# A Nanobody Against an HxlR-Type Helix-Turn-Helix Protein

The surface this nanobody covered was built from helices. One stretch offered a histidine, a serine and a lysine among valines, and another offered a run of alanines and other nonpolar residues, ending in a lysine and a glutamate. Both belong to our target, an HTH hxlR-type domain-containing protein from the Bacteroidota/Chlorobiota group.

Target sequence: MENNLNPAHCPAMDTIALIGGRWKVVILHVLSKHARRFGEISVRVPSISRKVLTEQLKELEADGLISRKQYNELPRKVEYALTEYGESLCPLLAYIAAWTKESVHTRLN

Starting nanobody: QLQLVESGGGLVQAGGSMRLSCAASRNTVWHYVGWHRQAPGKQRELVAKIAVTYIKYADSVKGRFTISRDNTKNTVYLQMNSLKVEDTAVYYCAATDFIFDDEYWGQGTQVTVSS

The two are predicted to dock like this:
């Protein structure tokens, strides 16, 4: 009810909240290439701690953007992958990244 | 690893048209994808590149060449119109990741424009 009673509510702010922070966009980018194990994500996201990466992955999973799959093999294999919902977000994120890169490039040329 | 395969090259008469295709082994949503060319005795030069909606052309091809992308086929096209003999070159597809700057190159396709 609270959201329905707030006429200034902006759906874009919901999207910003979903992907906000310094890590989630980079993690989603890393996973957009293929499913990856925790360590494979960690080496591709510089300066992120193991604790923070764990927390970010849990939040992304809870928000339905990624899934976690445990395989029945030894040593244990756990992979993270984008869901269909997470895949649908990638074009928007790529546009944001490209806009930023083109804006900096244009100003410095 | 992202793999790029060019096709569509060949022989064409001056004034003619040709379309090159660059098929990627997976989506390139996060990449600049583009075409470079190398004529005999010359350095490789950018022809055109596309990222999301941002497009850049070399001055020598503006108005004659059009780059486009079909994300459903993971394919980037270069439509080349009003071809000139100086467009003769090996055309390479290249992709560069926005965030990590990793580069990927195809093996190239020959375009020959005869007078």
């Amino acid at each position: 009810m609270e959201n329905n009673l707030n006429p200034a509510h902006c759906p874009a702010m919901d999207t910003i909240a979903l992907i906000g922070g310094r890590w989630k966009v980079v993690i989603l980018h890393v996973l957009s290439k293929h499913a990856r194990r925790f360590g494979e994500i960690s080496v591709r996201v510089p300066s992120i701690s193991r604790k923070v990466l764990t927390e970010q992955l849990k939040e992304l999973e809870a928000d339905g953007l990624i899934s976690r799959k445990q395989y029945n093999e030894l040593p244990r294999k756990v992979e993270y992958a984008l869901t269909e919902y997470g895949e649908s977000l990638c074009p928007l994120l790529a546009y944001i990244a490209a806009w930023t890169k083109e804006s900096v490039h244009t100003r410095l040329n | 690893q992202l793999q790029l395969v060019e096709s569509g090259g060949g022989l064409v008469q001056a004034g003619g048209s040709m379309r090159l295709s660059c098929a990627a082994s997976r989506n390139t949503v996060w990449h600049y994808v583009g075409w470079h060319r190398q004529a005999p005795g010359k350095q490789r030069e950018l022809v055109a590149k596309i990222a999301v909606t941002y497009i850049k052309y070399a001055d020598s091809v503006k108005g004659r060449f059009t780059i486009s992308r079909d994300n459903t086929k993971n394919t980037v096209y270069l439509q080349m119109n009003s071809l000139k003999v100086e467009d003769t070159a090996v055309y390479y597809c290249a992709a560069t990741d926005f965030i990590f700057d990793d580069e990927y190159w195809g093996q190239g396709t020959q375009v020959t424009v005869s007078s």

Every structure and outcome here was predicted by computer, and none has been tested at the bench. Residues are numbered sequentially along each chain, with no antibody numbering scheme. Each design was made from, and compared with, the best so far, which I'll call the incumbent.

## The three loops on the helical face

The first design combined W30V in CDR1, V52D in CDR2 and D97E in CDR3, and it scored far below the starting nanobody. Binder W30 had lain against target H29, L93 and A94 and hydrogen-bonded to S32. Binder V52 had touched target A94 and Y95, while binder D97 had made a hydrogen bond to target H29 and a salt bridge to K33. The variant could not be placed reliably, and no single edit could be blamed.

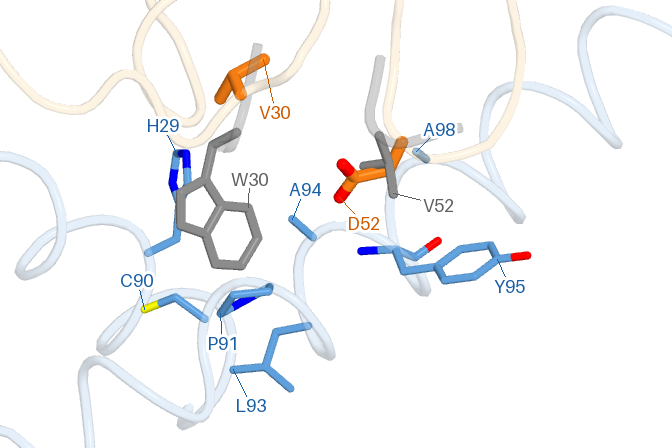
W30V and V52D are laid onto the earlier pose, with old side chains gray, new ones orange, and target residues including H29, L93, A94 and Y95 blue. In every panel, a dashed line is a polar contact in that particular model; the text counts only contacts that most of the models share.

H31Y, in CDR1, left the prediction about level, so the incumbent stayed. The histidine had only grazed target K33, whereas the tyrosine hydrogen-bonded to it. Elsewhere, binder T53 gained contact with target A98 and W99, but binder Y32 let go of target E102, and binder V52 of target A94. The gains and losses may have cancelled.

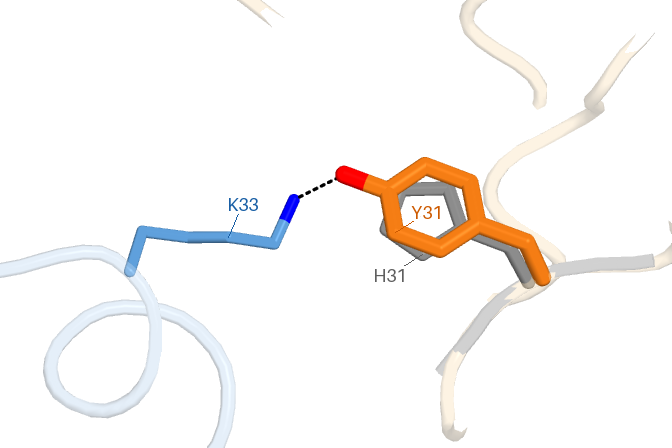
H31Y is shown beside target K33.

V52D on its own gave a poorer predicted binder. Valine had rested on target A94 and Y95, and with aspartate there was no dependable pose. A carboxylate is costly to strip of water, and this nonpolar patch probably offered nothing in return.

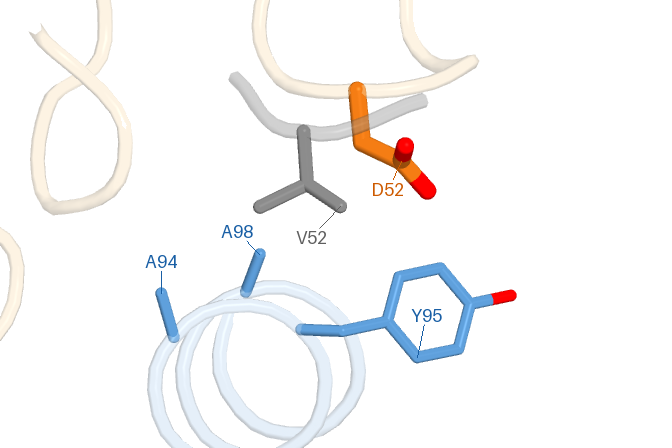
V52D is shown with target A94, Y95 and A98.

Next came W30R, K56R and F100I, one edit per loop, together expected to reduce affinity sharply. Binder K56 had merely brushed target H105, but binder W30 and F100 had both leaned on target H29, with the phenylalanine also reaching target V30 and R44. The new contacts were uncertain. Removing two aromatic side chains around one histidine seemed a plausible cause.

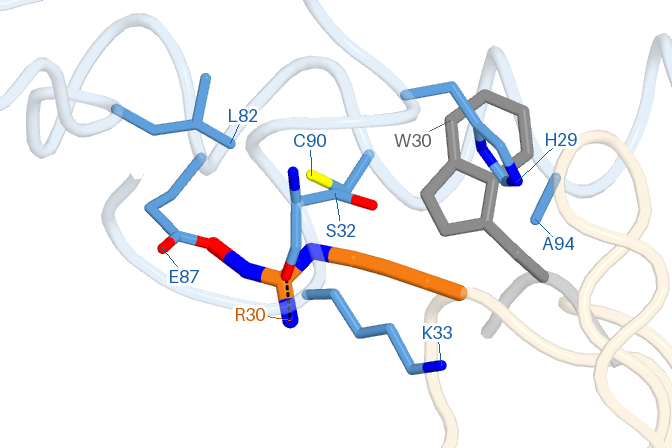
W30R is shown among target residues including H29, S32, C90 and A94.

A design with H31W, V52M and F98W came out behind in the prediction. Binder H31 had been peripheral, but V52 and the CDR3 residue F98 had shared target A94. That phenylalanine had also covered target A97 and A98, its backbone hydrogen-bonding to target K101. All three replacements were larger, so crowding was possible, though there was no trustworthy pose to show it.

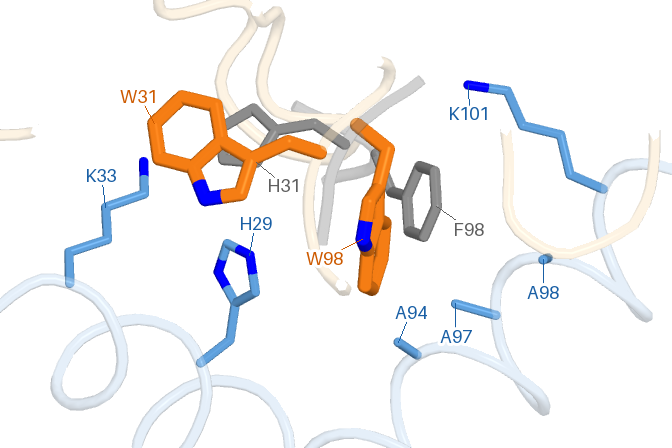
F98W and H31W are shown with target H29, K33, A94, A97, A98 and K101.

With F98A, the design scored about the same as the incumbent, which was kept. Alanine gave up the ring's packing and the backbone hydrogen bond, only skimming target A97 and K101, while binder Y32 picked up target A98. Apparently this position could do without a large ring, however busy that ring had looked.

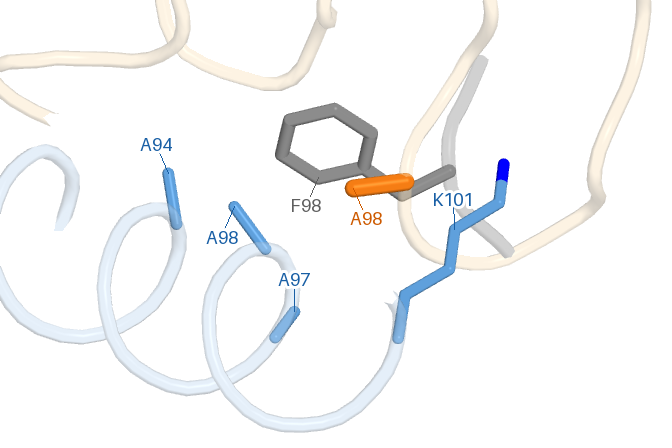
F98A is shown against target A94, A97, A98 and K101.

F100W, further along CDR3, was computed to be unfavorable. Phenylalanine had fitted against target H29, V30 and R44, and the tryptophan variant had no clear placement. Because this edit came alone, it suggested that the site was ill suited to the bulkier indole.

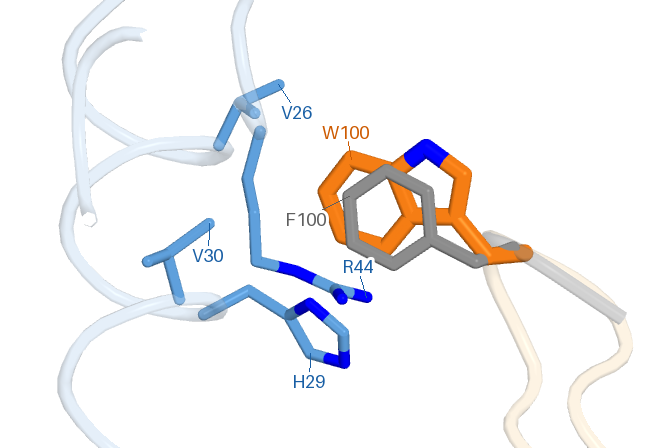
F100W is shown with target V26, H29, V30 and R44.

In CDR2, the pair T53R and Y54A scored below the incumbent. Binder T53 had hardly met target Y95, whereas binder Y54 had spread across target Y95, A98, W99 and E102. Alanine could not cover that area, and arginine added bulk and charge next door. With the pose unresolved, either could have been responsible.

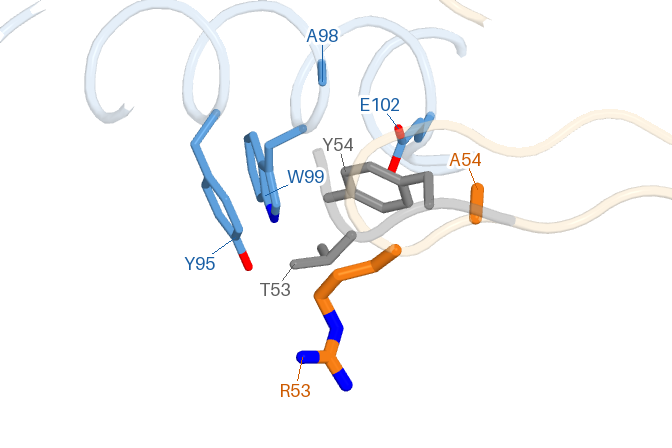
Y54A and T53R are shown near target Y95, A98, W99 and E102.

## CDR1 and its neighbours

R26W, V29I and H31Y, all in CDR1, made a better predicted binder, and all three were carried forward in a new incumbent. Tryptophan lay against target K33, which arginine had scarcely reached, and binder Y31 hydrogen-bonded to the same lysine. Isoleucine met target P91 and A94, where valine had met C90. Since H31Y alone had been neutral, the gain presumably needed at least one of its companions.

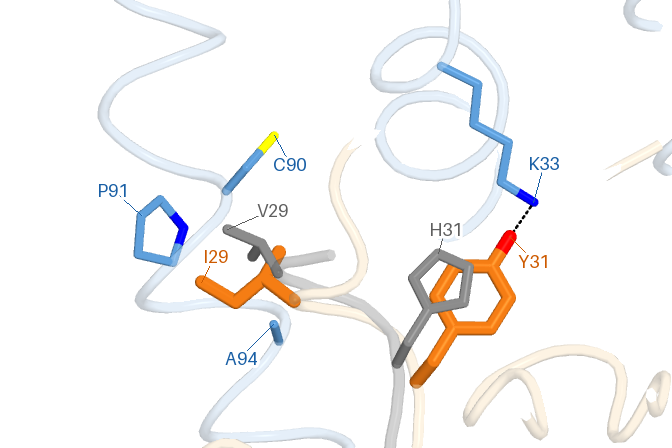
V29I and H31Y are shown with target K33, C90, P91 and A94.

On that background, W30P, Y54N and F98Y came out far behind in the prediction. In the incumbent, binder W30 had added target C90 to its earlier partners, binder Y54 rested on target E102, and binder F98 lay over target A97 and A98. No convincing pose emerged for the variant. Proline removes the indole and restricts the backbone, which made it a suspect, but its effect was not isolated.

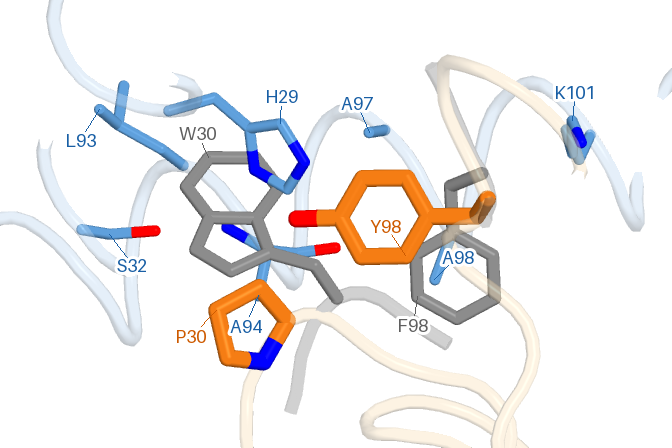
F98Y and W30P are shown with target residues including H29, S32, A94, A98 and K101.

The CDR2 edits T53V and Y54I were expected to reduce affinity. Valine kept threonine's contact with target Y95 but lost A98, while isoleucine touched target Y95 and A98 as well as the E102 that tyrosine had met. Binder D102 gained a salt bridge to target K33, and binder W30 slipped off target C90. These mixed changes did not readily explain the decline.

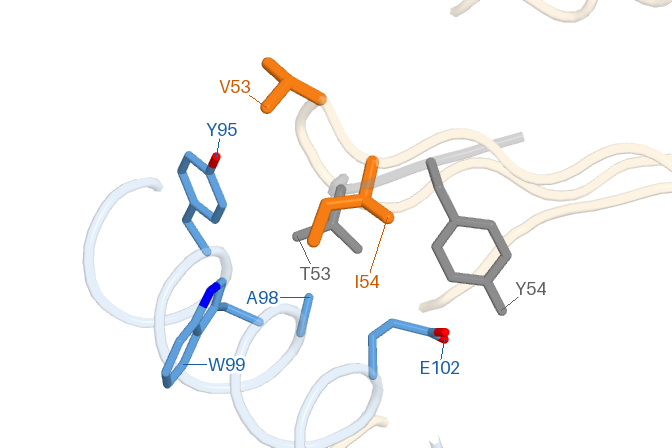
Y54I and T53V are shown beside target Y95, A98, W99 and E102.

Y32F in CDR1, together with D101S in CDR3, scored below the incumbent. Phenylalanine packed against target K101 and E102 but lacked the hydroxyl with which tyrosine had bonded to that glutamate. Serine made no lasting contact, where aspartate had paired with target K101. Again binder D102 found target K33 and binder W30 left target C90. Losing one or both of the original polar links probably outweighed the new salt bridge.

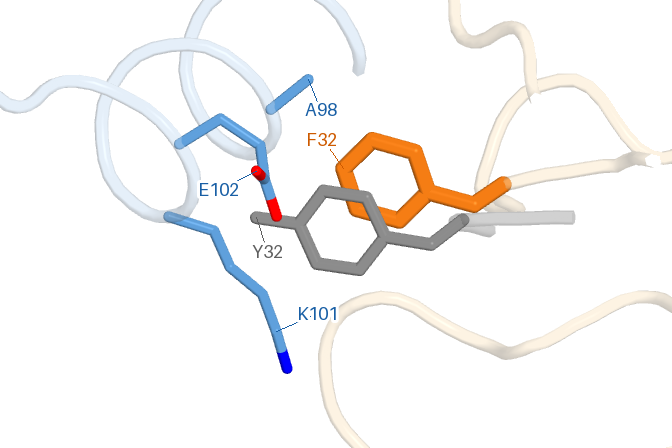
Y32F is shown with target A98, K101 and E102.

Another CDR1 set, W26Y, W30M and Y32D, was computed to be strongly unfavorable. Binder Y26 still lay on target K33. Methionine kept tryptophan's packing partners, target H29, C90, L93 and A94, but not its hydrogen bond to S32. Aspartate lost tyrosine's hold on target K101 and E102, and the backbone bond from binder F98 to target K101 went too. Repulsion from the target glutamate may have contributed, as may the exchange of a broad, rigid ring for a flexible chain.

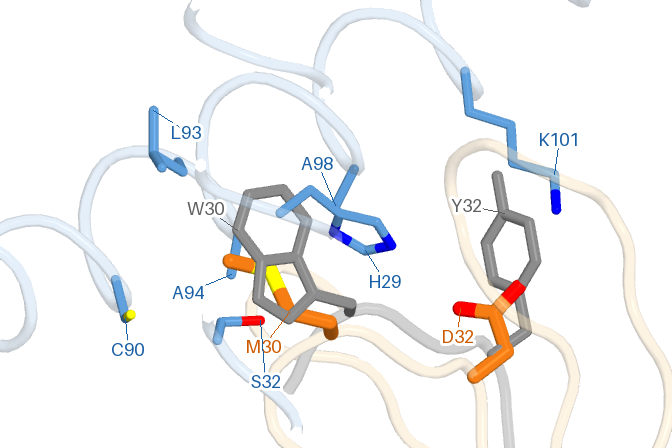
W30M and Y32D are shown with target residues including H29, S32, L93, A94 and K101.

## The target helix around P91 and Y95

Combining W30T, V52L and Y54K produced a much poorer predicted binder. Threonine was far smaller than the tryptophan that had spanned target H29 and A94. Leucine replaced the valine on target Y95, and lysine replaced the tyrosine on target E102. One might expect that lysine to form a salt bridge, but the pose was too uncertain to tell. Like the earlier large setbacks, this one removed binder W30 alongside other edits.

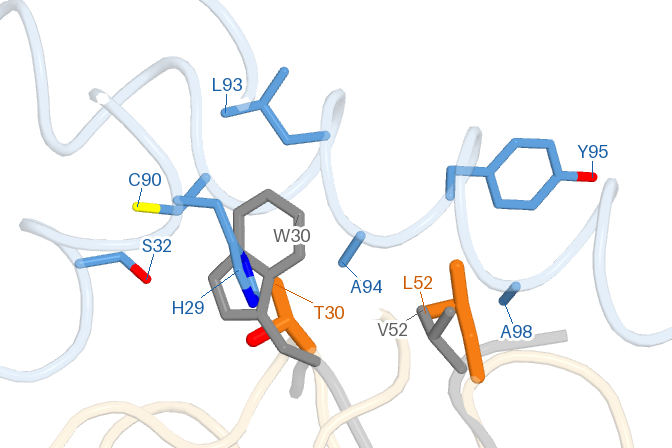
W30T and V52L are shown with target residues including H29, L93, A94 and Y95.

The single edit V52Y was expected to enhance affinity, and this design became the incumbent. Where valine had touched just target Y95, tyrosine lay along A94, Y95 and A98 and hydrogen-bonded to the backbone of target P91. Binder I29 also reached target C90, and binder T53 traded packing on target Y95 for a hydrogen bond. The small alanines probably left room for a flat ring, whose hydroxyl could make a polar link without the charge that aspartate had brought.

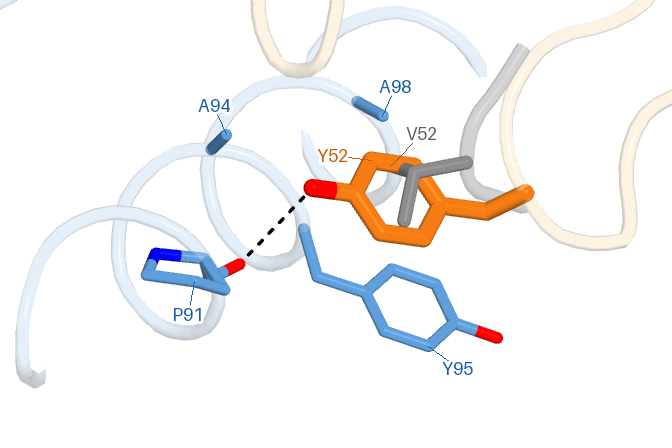
V52Y is shown against target P91, A94, Y95 and A98.

I29V, which restored the starting residue, made little difference to the prediction, and isoleucine was retained. Both side chains touched target C90, P91 and A94, so the extra carbon seemed dispensable. Binder W30 lost its hydrogen bond to target S32, binder Y52 its contact with target A98, and binder F98 its contact with target A97, all without evident cost.

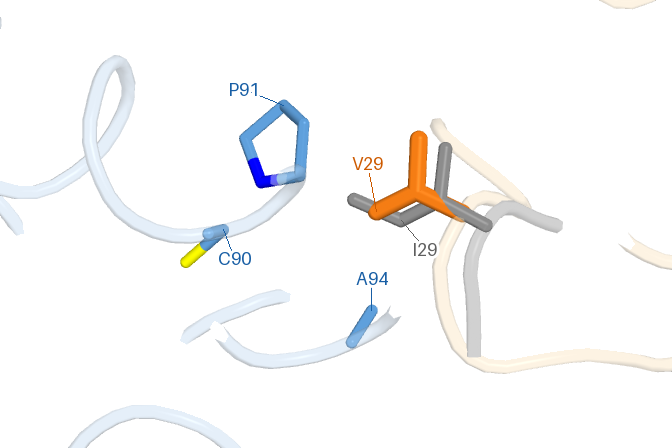
I29V is shown with target C90, P91 and A94.

## CDR3 and the target's lysines

W26R with F98L came out ahead in the prediction, and both edits passed into the incumbent. By now binder W26 had no stable contact, and the returning arginine hydrogen-bonded to the backbone of target K33. Leucine kept phenylalanine's contacts with target A94 and A98 and exchanged A97 for K101. Binder W30, Y32 and T53 gained packing on target S32, E102 and Y95, respectively, while binder I29, Y31 and Y52 lost it on target A94, K33 and A98. The loops may have settled into a better fit, though neither edit could be credited alone.

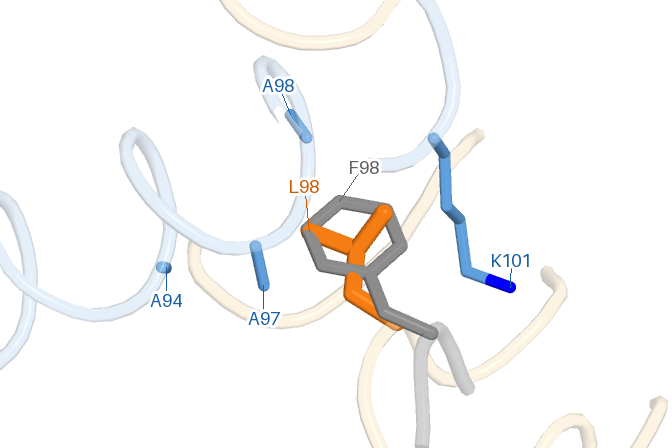
F98L is shown with target A94, A97, A98 and K101.

D97T, in CDR3, scored far below the incumbent. Aspartate had held target H29 by a hydrogen bond and K33 by a salt bridge. Threonine did neither, making a backbone hydrogen bond to target K101 as the nanobody shifted. Binder R26 and Y52 lost their bonds to the target backbone, and binder I29 left target C90. Such widespread effects suggested that the carboxylate had helped position the whole binder.

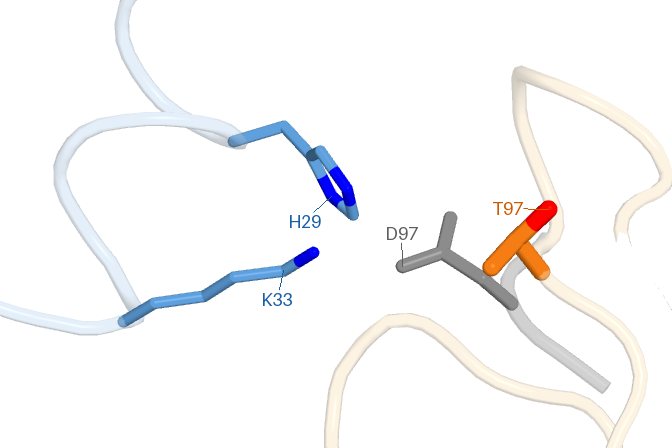
D97T is shown beside target H29 and K33.

## The interface as a whole

The best design overall was the one produced by W26R and F98L, and it was a far better predicted binder than the start, with a confidently modelled interface. Because position 26 had returned to arginine, its net edits were V29I, H31Y, V52Y and F98L.

Final nanobody: QLQLVESGGGLVQAGGSMRLSCAASRNTIWYYVGWHRQAPGKQRELVAKIAYTYIKYADSVKGRFTISRDNTKNTVYLQMNSLKVEDTAVYYCAATDLIFDDEYWGQGTQVTVSS

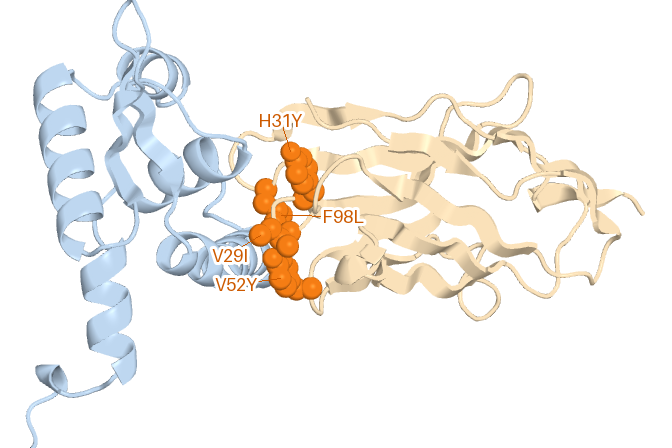
The whole final complex is shown with the target pale blue, the binder pale orange, and the side chains that differ from the start as orange spheres.

So what did this target want from a binder? The clearest evidence came from single edits. The predictions favored aspartate at binder position 97, facing target H29 and K33; tyrosine at binder 52, along the helix from target P91 to A98; and phenylalanine over tryptophan at binder 100, beside target H29 and V30.

Combined edits pointed, less directly, to tryptophan at binder 30, bridging the two helical stretches, and tyrosine at binder 54, over target Y95 and W99. They also supported keeping binder Y32 and D101 as polar partners for target E102 and K101. There was more latitude at binder 29, where valine and isoleucine both served, and at binder 98, where a smaller nonpolar residue could replace the ring.

The predictions argued against a negative charge at binder 52, extra bulk at 100 and, most strongly among single edits, losing the carboxylate at 97. Every design that gave up binder W30 also fell far behind, though that edit never came alone.